Biochemist: The target is a Mov34/MPN/PAD-1 family protein from Pseudoalteromonas. The site mixes greasy side chains with charges and exposed backbone, so how does a binder cover the former without stranding polar groups away from water?

The target sequence is: MMNNEEIVFRDKSGQLVVIEPIVVGKLLSYRQMNPLAAEAGGVLIGERRGGHIVICDISEPGPGDHQTRYCVNRKGPHHQQKVMTAFKSSNGHLQYIGEWHTHPEDIPSPSSIDVNSWRGSIHTPHSMVVMIIGRRNIWIGTIFRKVITVFKAIN

The starting minibinder is: MDYEELDEEEAEKLIDLIERLSEIFEKKGWKSAFADINGKYALLFYNEENGLKKFEIRPSDSEEFIERIKKL

Predicted structure:
């Protein structure tokens, strides 16, 4: 079993994004640790607590997705099913709260393609988490009305 | 990422629709959430009596669509 500790990120205003220990383990298992590893991605599932966000689960690559070493298209039905199941089984407390994907570099940062894709497709009345898993680090931001706010790990 | 991109006007209409429908259902006691499911925009509503409802939404959806959804 991977790390049992949560990871806490904070932006400049004091907003927190917390990744639960089980989720940390899942995300780290998808790191692109060799040159041929495929890019992985999915959606983030969690809850909002007084302006803060807790990431409680993820969807993962599966049947119907298209993966290459440089992109992942989340076309498989399992992403939607996991979101709907979490929302129903939690009595509405767990929700879709963003997306994640991996990068093959050690210290990830979003590319212009990442930024343009997020700005073109994420249109919600609440900020959504955008997360990139690198080999040695995790990059987290939120996006709201095309404005991206960057978070830093504090633990 | 192969998401359908929206222009500014479409994005504003979508956000307005999400806010309006969520408010209506929440006032009726439903839990609500937005989901980007397989590149399509959807609203999810849940309560114990009626279960889960999902509505795919588009910027072009009209006031008539909202009125019909309110009856559910």
């Amino acid at each position: 079993m991977m790390n049992n500790e949560e990871i806490v990120f904070r932006d400049k205003s004091g907003q927190l994004v917390v990744i639960e220990p089980i989720v940390v383990g899942k995300l780290l298992s998808y790191r692109q640790m060799n040159p041929l590893a495929a890019e992985a991605g999915g959606v983030l599932i969690g809850e909002r607590r007084g302006g803060h966000i807790v990431i409680c689960d993820i969807s993962e690559p599966g049947p119907g997705d298209h993966q290459t070493r440089y992109c992942v298209n989340r076309k498989g039905p399992h992403h939607q099913q996991k979101v709907m199941t979490a929302f129903k089984s939690s009595n509405g407390h767990l929700q879709y709260i963003g997306e994640w994907h991996t990068h093959p570099e050690d210290i990830p940062s979003p590319s212009s393609i990442d930024v343009n894709s997020w700005r073109g497709s994420i249109h919600t009345p609440h900020s959504m988490v955008v997360m990139i898993i690198g080999r040695r680090n995790i990059w987290i931001g939120t996006i709201f009305r095309k404005v991206i706010t960057v978070f830093k790990a504090i633990n | 990422m192969d998401y359908e991109e929206l222009d500014e006007e479409e994005a504003e209409k979508l956000i307005d629709l999400i806010e309006r429908l969520s408010e209506i259902f929440e006032k009726k006691g439903w839990k609500s959430a937005f989901a980007d499911i397989n590149g399509k925009y959807a609203l999810l509503f849940y309560n114990e009596e009626n279960g889960l409802k999902k509505f795919e939404i588009r910027p072009s959806d009209s006031e008539e669509f909202i009125e019909r959804i309110k009856k559910l």

Structural biologist: All the structures and binding outcomes here are computed, and none is measured. Each variant is compared with the parent sequence, meaning the best binder so far.

Biochemist: Binder Glu12 forms a salt bridge with target Arg145. Does glutamate 12 to arginine improve binding?

Structural biologist: No, predicted binding is on a par, so the parent stays. Arg12 has no steady partner, which suggests the bridge is dispensable.

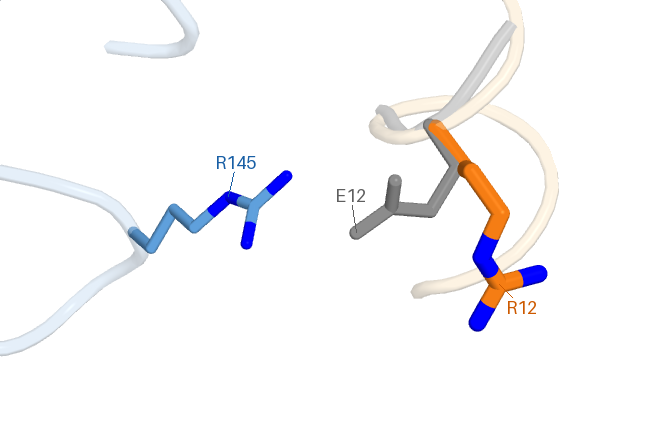
Glutamate 12 to arginine near target Arg145, with the old side chain gray, the new one orange and the target blue. In every panel, a dashed line is a polar contact in that particular model; the text counts only contacts that most of the models share.

Biochemist: Binder Tyr3 touches target Ser121, and binder Tyr46 lies against target Phe87, Lys88 and Asn91. Which way do tyrosine 3 to glutamine and tyrosine 46 to serine together move binding?

Structural biologist: Downward, in the prediction. Gln3 loses steady contact, and Ser46 reaches only Phe87. Lost aromatic packing may explain it, but neither mutation can be blamed alone.

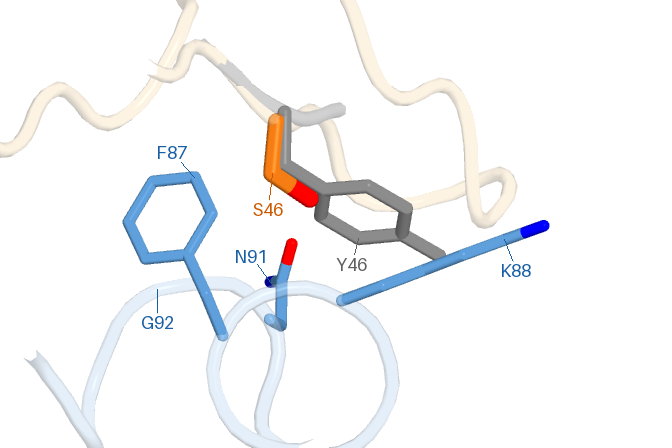
Tyrosine 46 to serine, with target Phe87, Lys88 and Asn91.

Biochemist: I need a binder at least as good as the parent. Does glutamate 5 to asparagine, in a loop touching target Gly120, clear that bar?

Structural biologist: Yes, it is predicted to match the parent, though a tie isn't carried forward. Asn5 still touches Gly120, so the charge seems unnecessary.

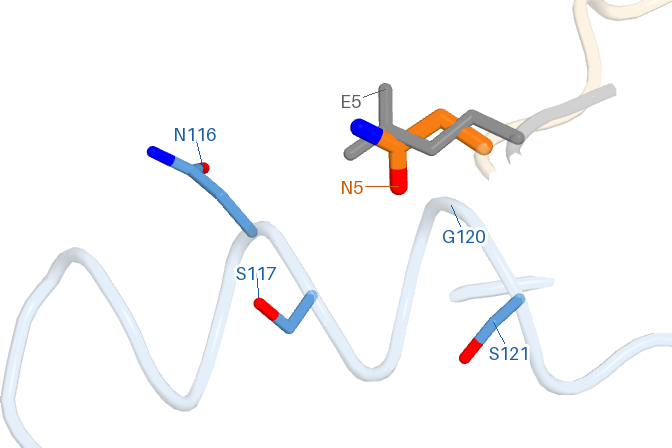
Glutamate 5 to asparagine, with target Gly120 and Ser121.

Biochemist: Phe34, in the binder's first strand, rests on target Thr124. Would phenylalanine 34 to leucine tighten or loosen the grip?

Structural biologist: Tighten it, as modelled, and this becomes the parent sequence. Leu34 keeps that contact, while binder Asp36 gains a salt bridge to target Arg74 and binder Ser32 loses a backbone hydrogen bond to target Gln95. A smaller side chain may let the strand settle differently.

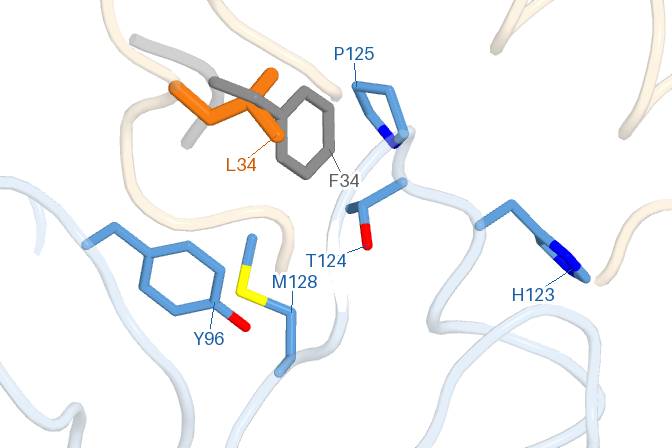
Phenylalanine 34 to leucine, with target Tyr96, Thr124 and Met128.

Biochemist: Binder Lys31 touches target Phe87 and Gly92 and hydrogen-bonds to the Asn91 backbone. Is lysine 31 to arginine an improvement?

Structural biologist: No, predicted binding declines. Arg31 bonds to target His93 but leaves Phe87 and Asn91, apparently a poor trade in this parent.

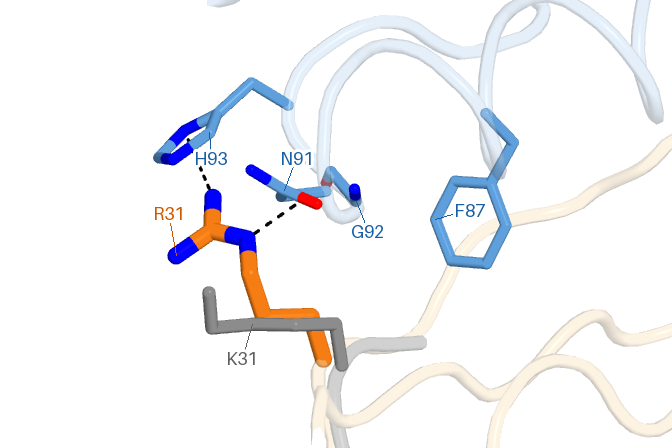
Lysine 31 to arginine, with target Phe87, Asn91, Gly92 and His93.

Biochemist: In what direction, if any, does leucine 34 to glutamine, against target Thr124, move binding?

Structural biologist: Computed binding stays put, and leucine remains. Gln34 keeps Thr124 and bonds to the target's His123 backbone, while the bridge to target Arg74 goes. Gains and losses may cancel.

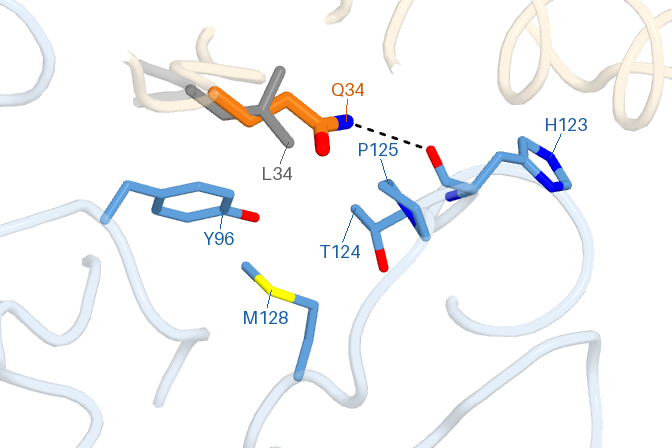
Leucine 34 to glutamine, with target His123 and Thr124.

Biochemist: Binder Ala33 sits against target Phe87 and Gln95. Does alanine 33 to arginine at least equal the parent?

Structural biologist: No, it is predicted to fall far short, and no reliable bound arrangement emerges. A long, charged side chain probably cannot fit where the methyl group sits.

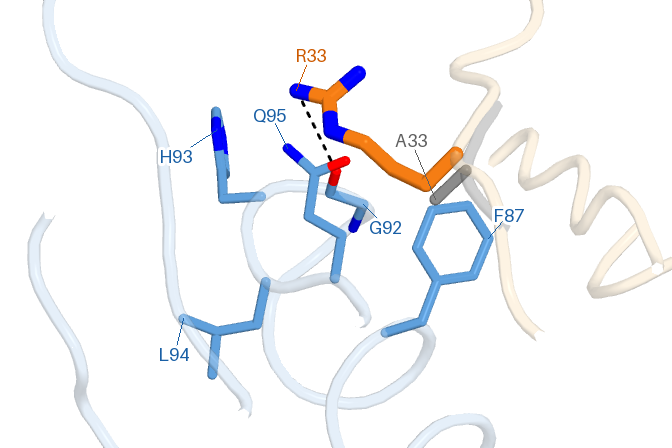
Alanine 33 to arginine, with target Phe87 and Gln95.

Biochemist: Binder Ser32 only grazes target Phe87. Does serine 32 to glutamate tighten or loosen the hold?

Structural biologist: It loosens the predicted hold greatly, leaving the binder's placement uncertain. That faint contact doesn't explain it, though added bulk or charge might disturb the strand's approach.

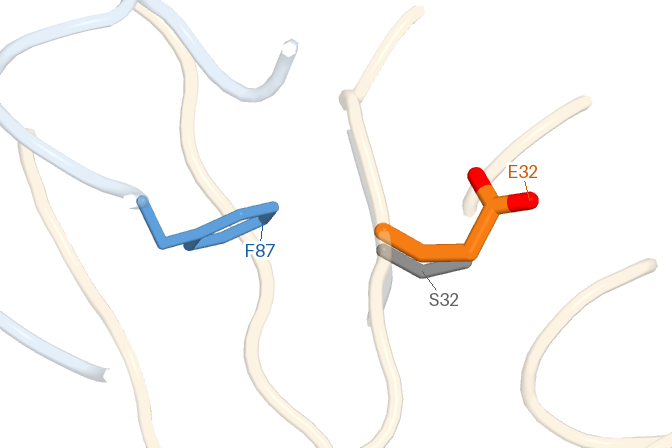
Serine 32 to glutamate, with target Phe87.

Biochemist: Leu44, in the binder's second strand, meets Met84 and Phe87 on a target helix. Does leucine 44 to phenylalanine improve binding?

Structural biologist: No, modelled binding declines sharply. Phe44 additionally reaches target Gln80 and Val83, but the binder loses its salt bridge and hydrogen bond to target Arg74. The ring may wedge the surfaces out of position.

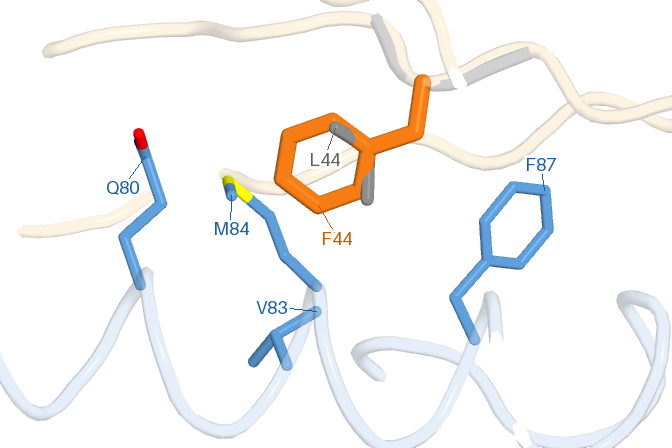
Leucine 44 to phenylalanine, with target Gln80, Val83, Met84 and Phe87.

Biochemist: Binder Asp36 pairs with target Arg74 and touches Gln80, while binder Asn38 bonds to that arginine's backbone. Where do aspartate 36 to asparagine and asparagine 38 to glutamate take binding?

Structural biologist: Upward, by prediction, and both are carried forward. Glu38 keeps the backbone bond and takes over the salt bridge. Asn36 bonds through its backbone to target Tyr96, and also to the target's Ser121 backbone, while binder Ser32 regains target Gln95. Moving the charge into the loop may free the strand to pair better, but neither mutation is tested alone.

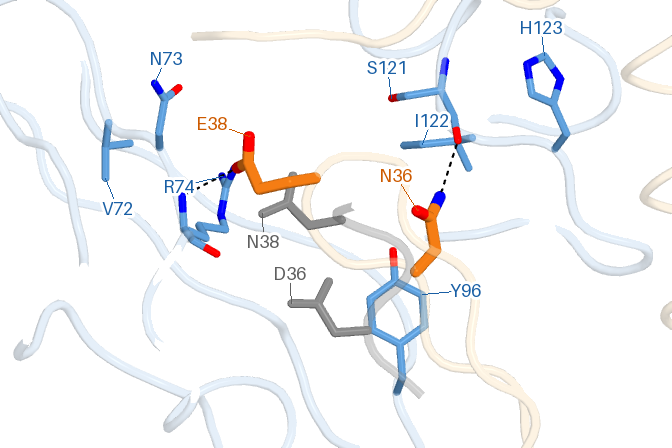
Aspartate 36 to asparagine and asparagine 38 to glutamate, with target Arg74, Tyr96 and Ser121.

Biochemist: Does alanine 33 to methionine, facing target Phe87 and Gln95, meet this parent's standard?

Structural biologist: No, its expected binding falls short. Met33 adds contacts with target Val83 and Tyr96, yet binder Lys54 leaves target Met84. As with arginine, I infer that room is limited.

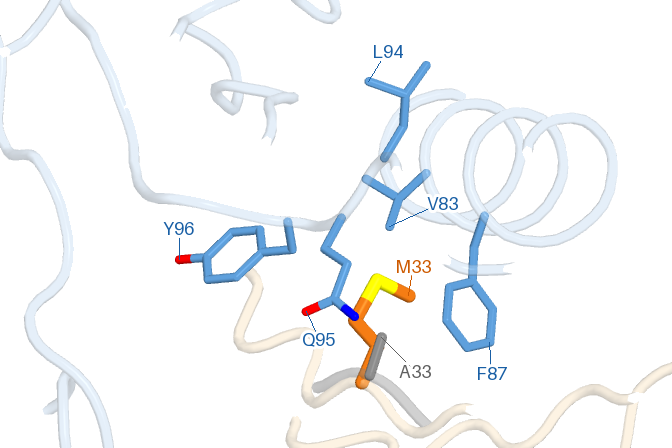
Alanine 33 to methionine, with target Val83, Phe87, Gln95 and Tyr96.

Biochemist: Would glutamate 12 to glutamine, at the salt bridge with target Arg145, strengthen or weaken the grip?

Structural biologist: Likely neither, as computed. Gln12 makes a hydrogen bond instead, again suggesting that charge matters little here.

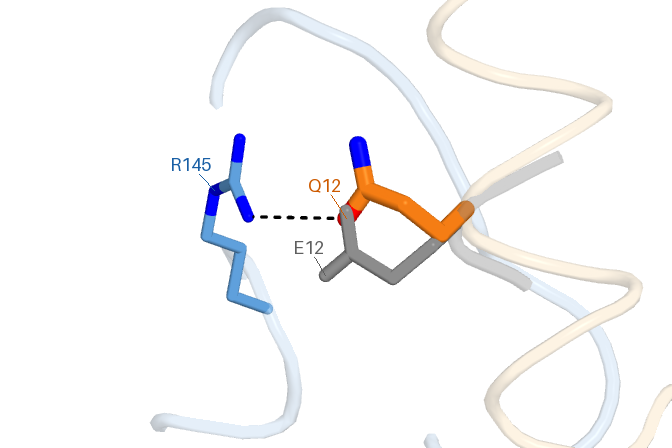
Glutamate 12 to glutamine, with target Arg145.

Biochemist: Ala35, in the binder's first strand, touches target Tyr96. Does alanine 35 to leucine bind better?

Structural biologist: Yes, predicted binding improves, making this the parent sequence. Leu35 spans target Gln80, Val83 and Tyr96. It probably buries nonpolar surface that alanine leaves open, outweighing a lost backbone bond between binder Leu6 and target Gly120.

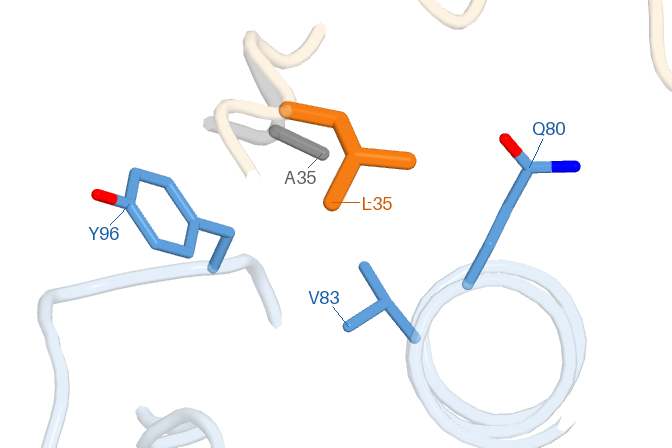
Alanine 35 to leucine, with target Gln80, Val83 and Tyr96.

Biochemist: Binder Lys31 now lies against target Phe87, Asn91 and Gly92. Which way does lysine 31 to arginine move binding in this parent?

Structural biologist: Neither way, in the model, so lysine stays. This time Arg31 keeps Phe87 and bonds to the Asn91 backbone, which may be why the earlier penalty disappears.

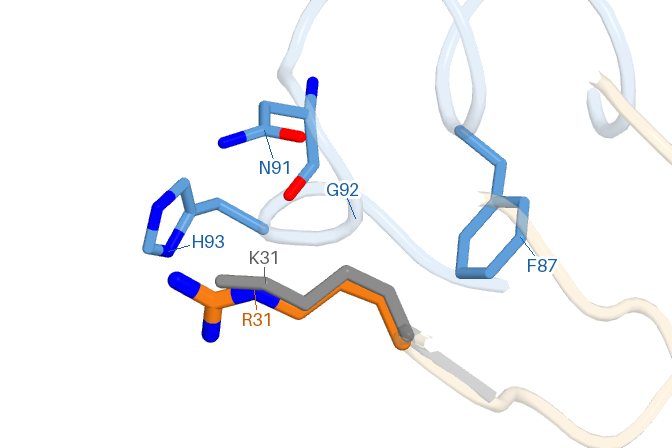
Lysine 31 to arginine, with target Phe87, Asn91 and Gly92.

Biochemist: Binder Leu34 touches target Thr124, and binder Leu35 covers target Gln80, Val83 and Tyr96. Does leucine 34 to serine with leucine 35 to isoleucine clear the parent's bar?

Structural biologist: No, it falls far below in the prediction, with no trustworthy complex. Serine offers less packing surface and isoleucine branches closer to the backbone, so either or both could be responsible.

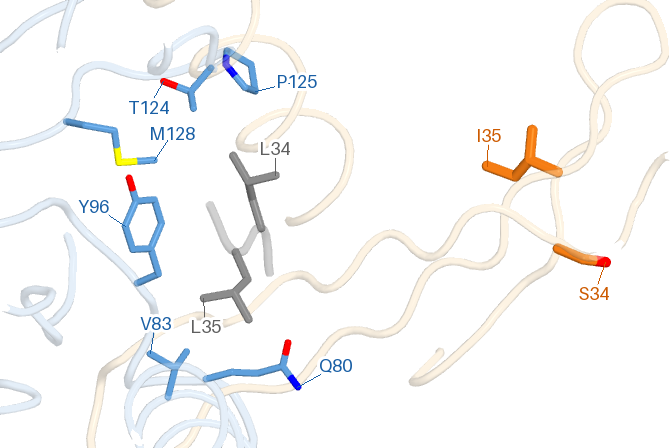
Leucine 34 to serine and leucine 35 to isoleucine, laid onto the parent's pose, with target Val83, Tyr96 and Thr124.

Biochemist: Binder Glu4 just brushes target Gly120. Would glutamate 4 to lysine tighten or loosen things?

Structural biologist: Neither is expected. Lys4 is equally peripheral, which probably makes the charge reversal harmless.

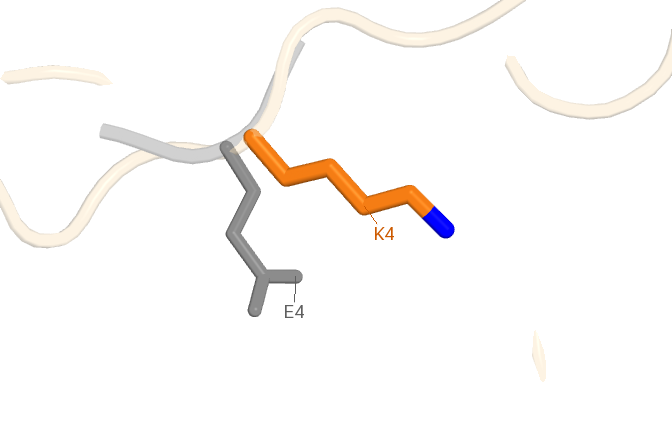
Glutamate 4 to lysine, with no target residue close enough to draw.

Biochemist: Leu21, in the binder's first helix, has no lasting target contact. Does leucine 21 to isoleucine help?

Structural biologist: No, computed binding is comparable. Ile21 also stays clear of the target, and the fold seems to accept it.

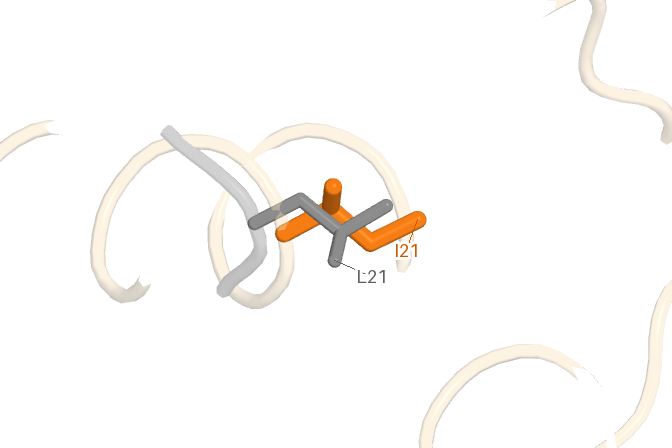
Leucine 21 to isoleucine, with no target residue close enough to draw.

Biochemist: How does tyrosine 46 to tryptophan, over target Phe87, Lys88 and Asn91, shift binding?

Structural biologist: Predicted binding holds level. Trp46 keeps those partners and adds a hydrogen bond to Asn91, so either ring appears sufficient.

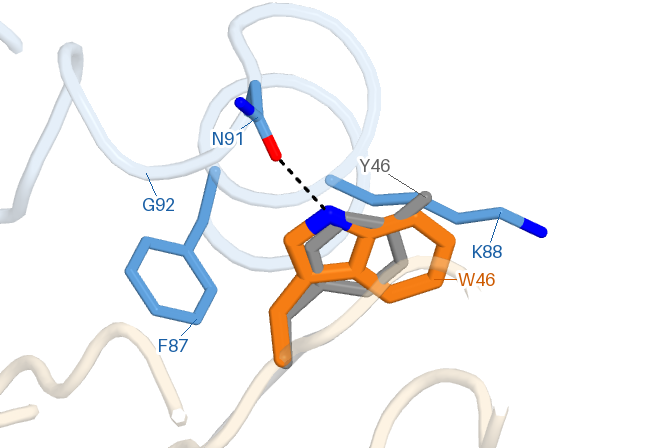
Tyrosine 46 to tryptophan, with target Phe87, Lys88 and Asn91.

Biochemist: Binder Glu5 now scarcely reaches target Gly120. Is glutamate 5 to asparagine at least as good as this parent?

Structural biologist: Yes, it matches in the prediction, and the parent stays. Asn5 only skims target Gly120 and Ser121, probably too lightly to matter.

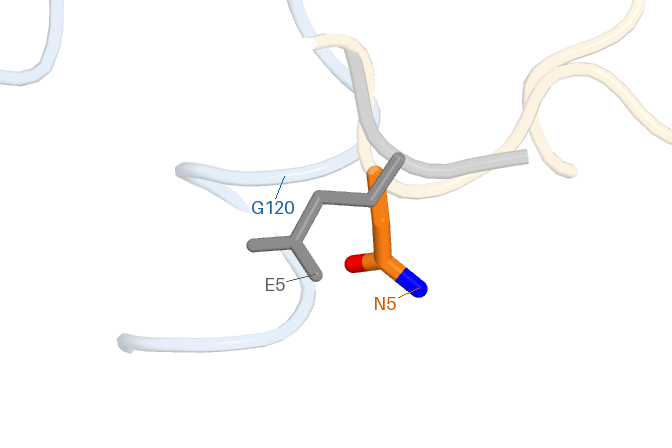
Glutamate 5 to asparagine, with target Gly120.

Biochemist: Which design is best overall?

Structural biologist: The one carrying Leu34, Leu35, Asn36 and Glu38. It has a confidently modelled interface and is predicted to bind far better than the start.

Its sequence is: MDYEELDEEEAEKLIDLIERLSEIFEKKGWKSALLNIEGKYALLFYNEENGLKKFEIRPSDSEEFIERIKKL

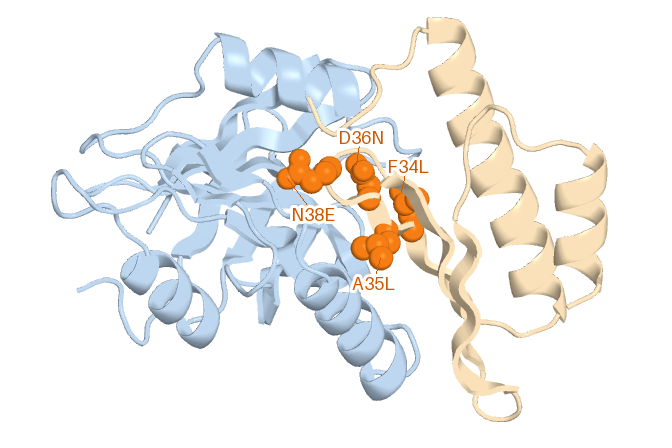
The final complex, with the target pale blue, the binder pale orange and side chains that differ from the start as orange spheres.

Biochemist: So what does this target want from a binder?

Structural biologist: The predictions favor a binder strand whose backbone bonds to target Gln95 and Tyr96, with side chains sized to each position. That means alanine at 33, leucine or glutamine at 34, and leucine at 35 reaching target Val83 and Tyr96. They also favor neutral Asn36 together with acidic Glu38, which engages target Arg74.

Beside that strand, they favor binder Leu44 against target Met84 and Phe87, and probably an aromatic ring at 46. Binder positions 4, 5, 12 and 21 tolerate the mutations tried, while arginine at 31 depends on context and offers no predicted gain. They disfavor glutamate at 32, long side chains at 33, phenylalanine at 44, and serine at 34 combined with isoleucine at 35. Extra contacts appear to pay only where there is room for them.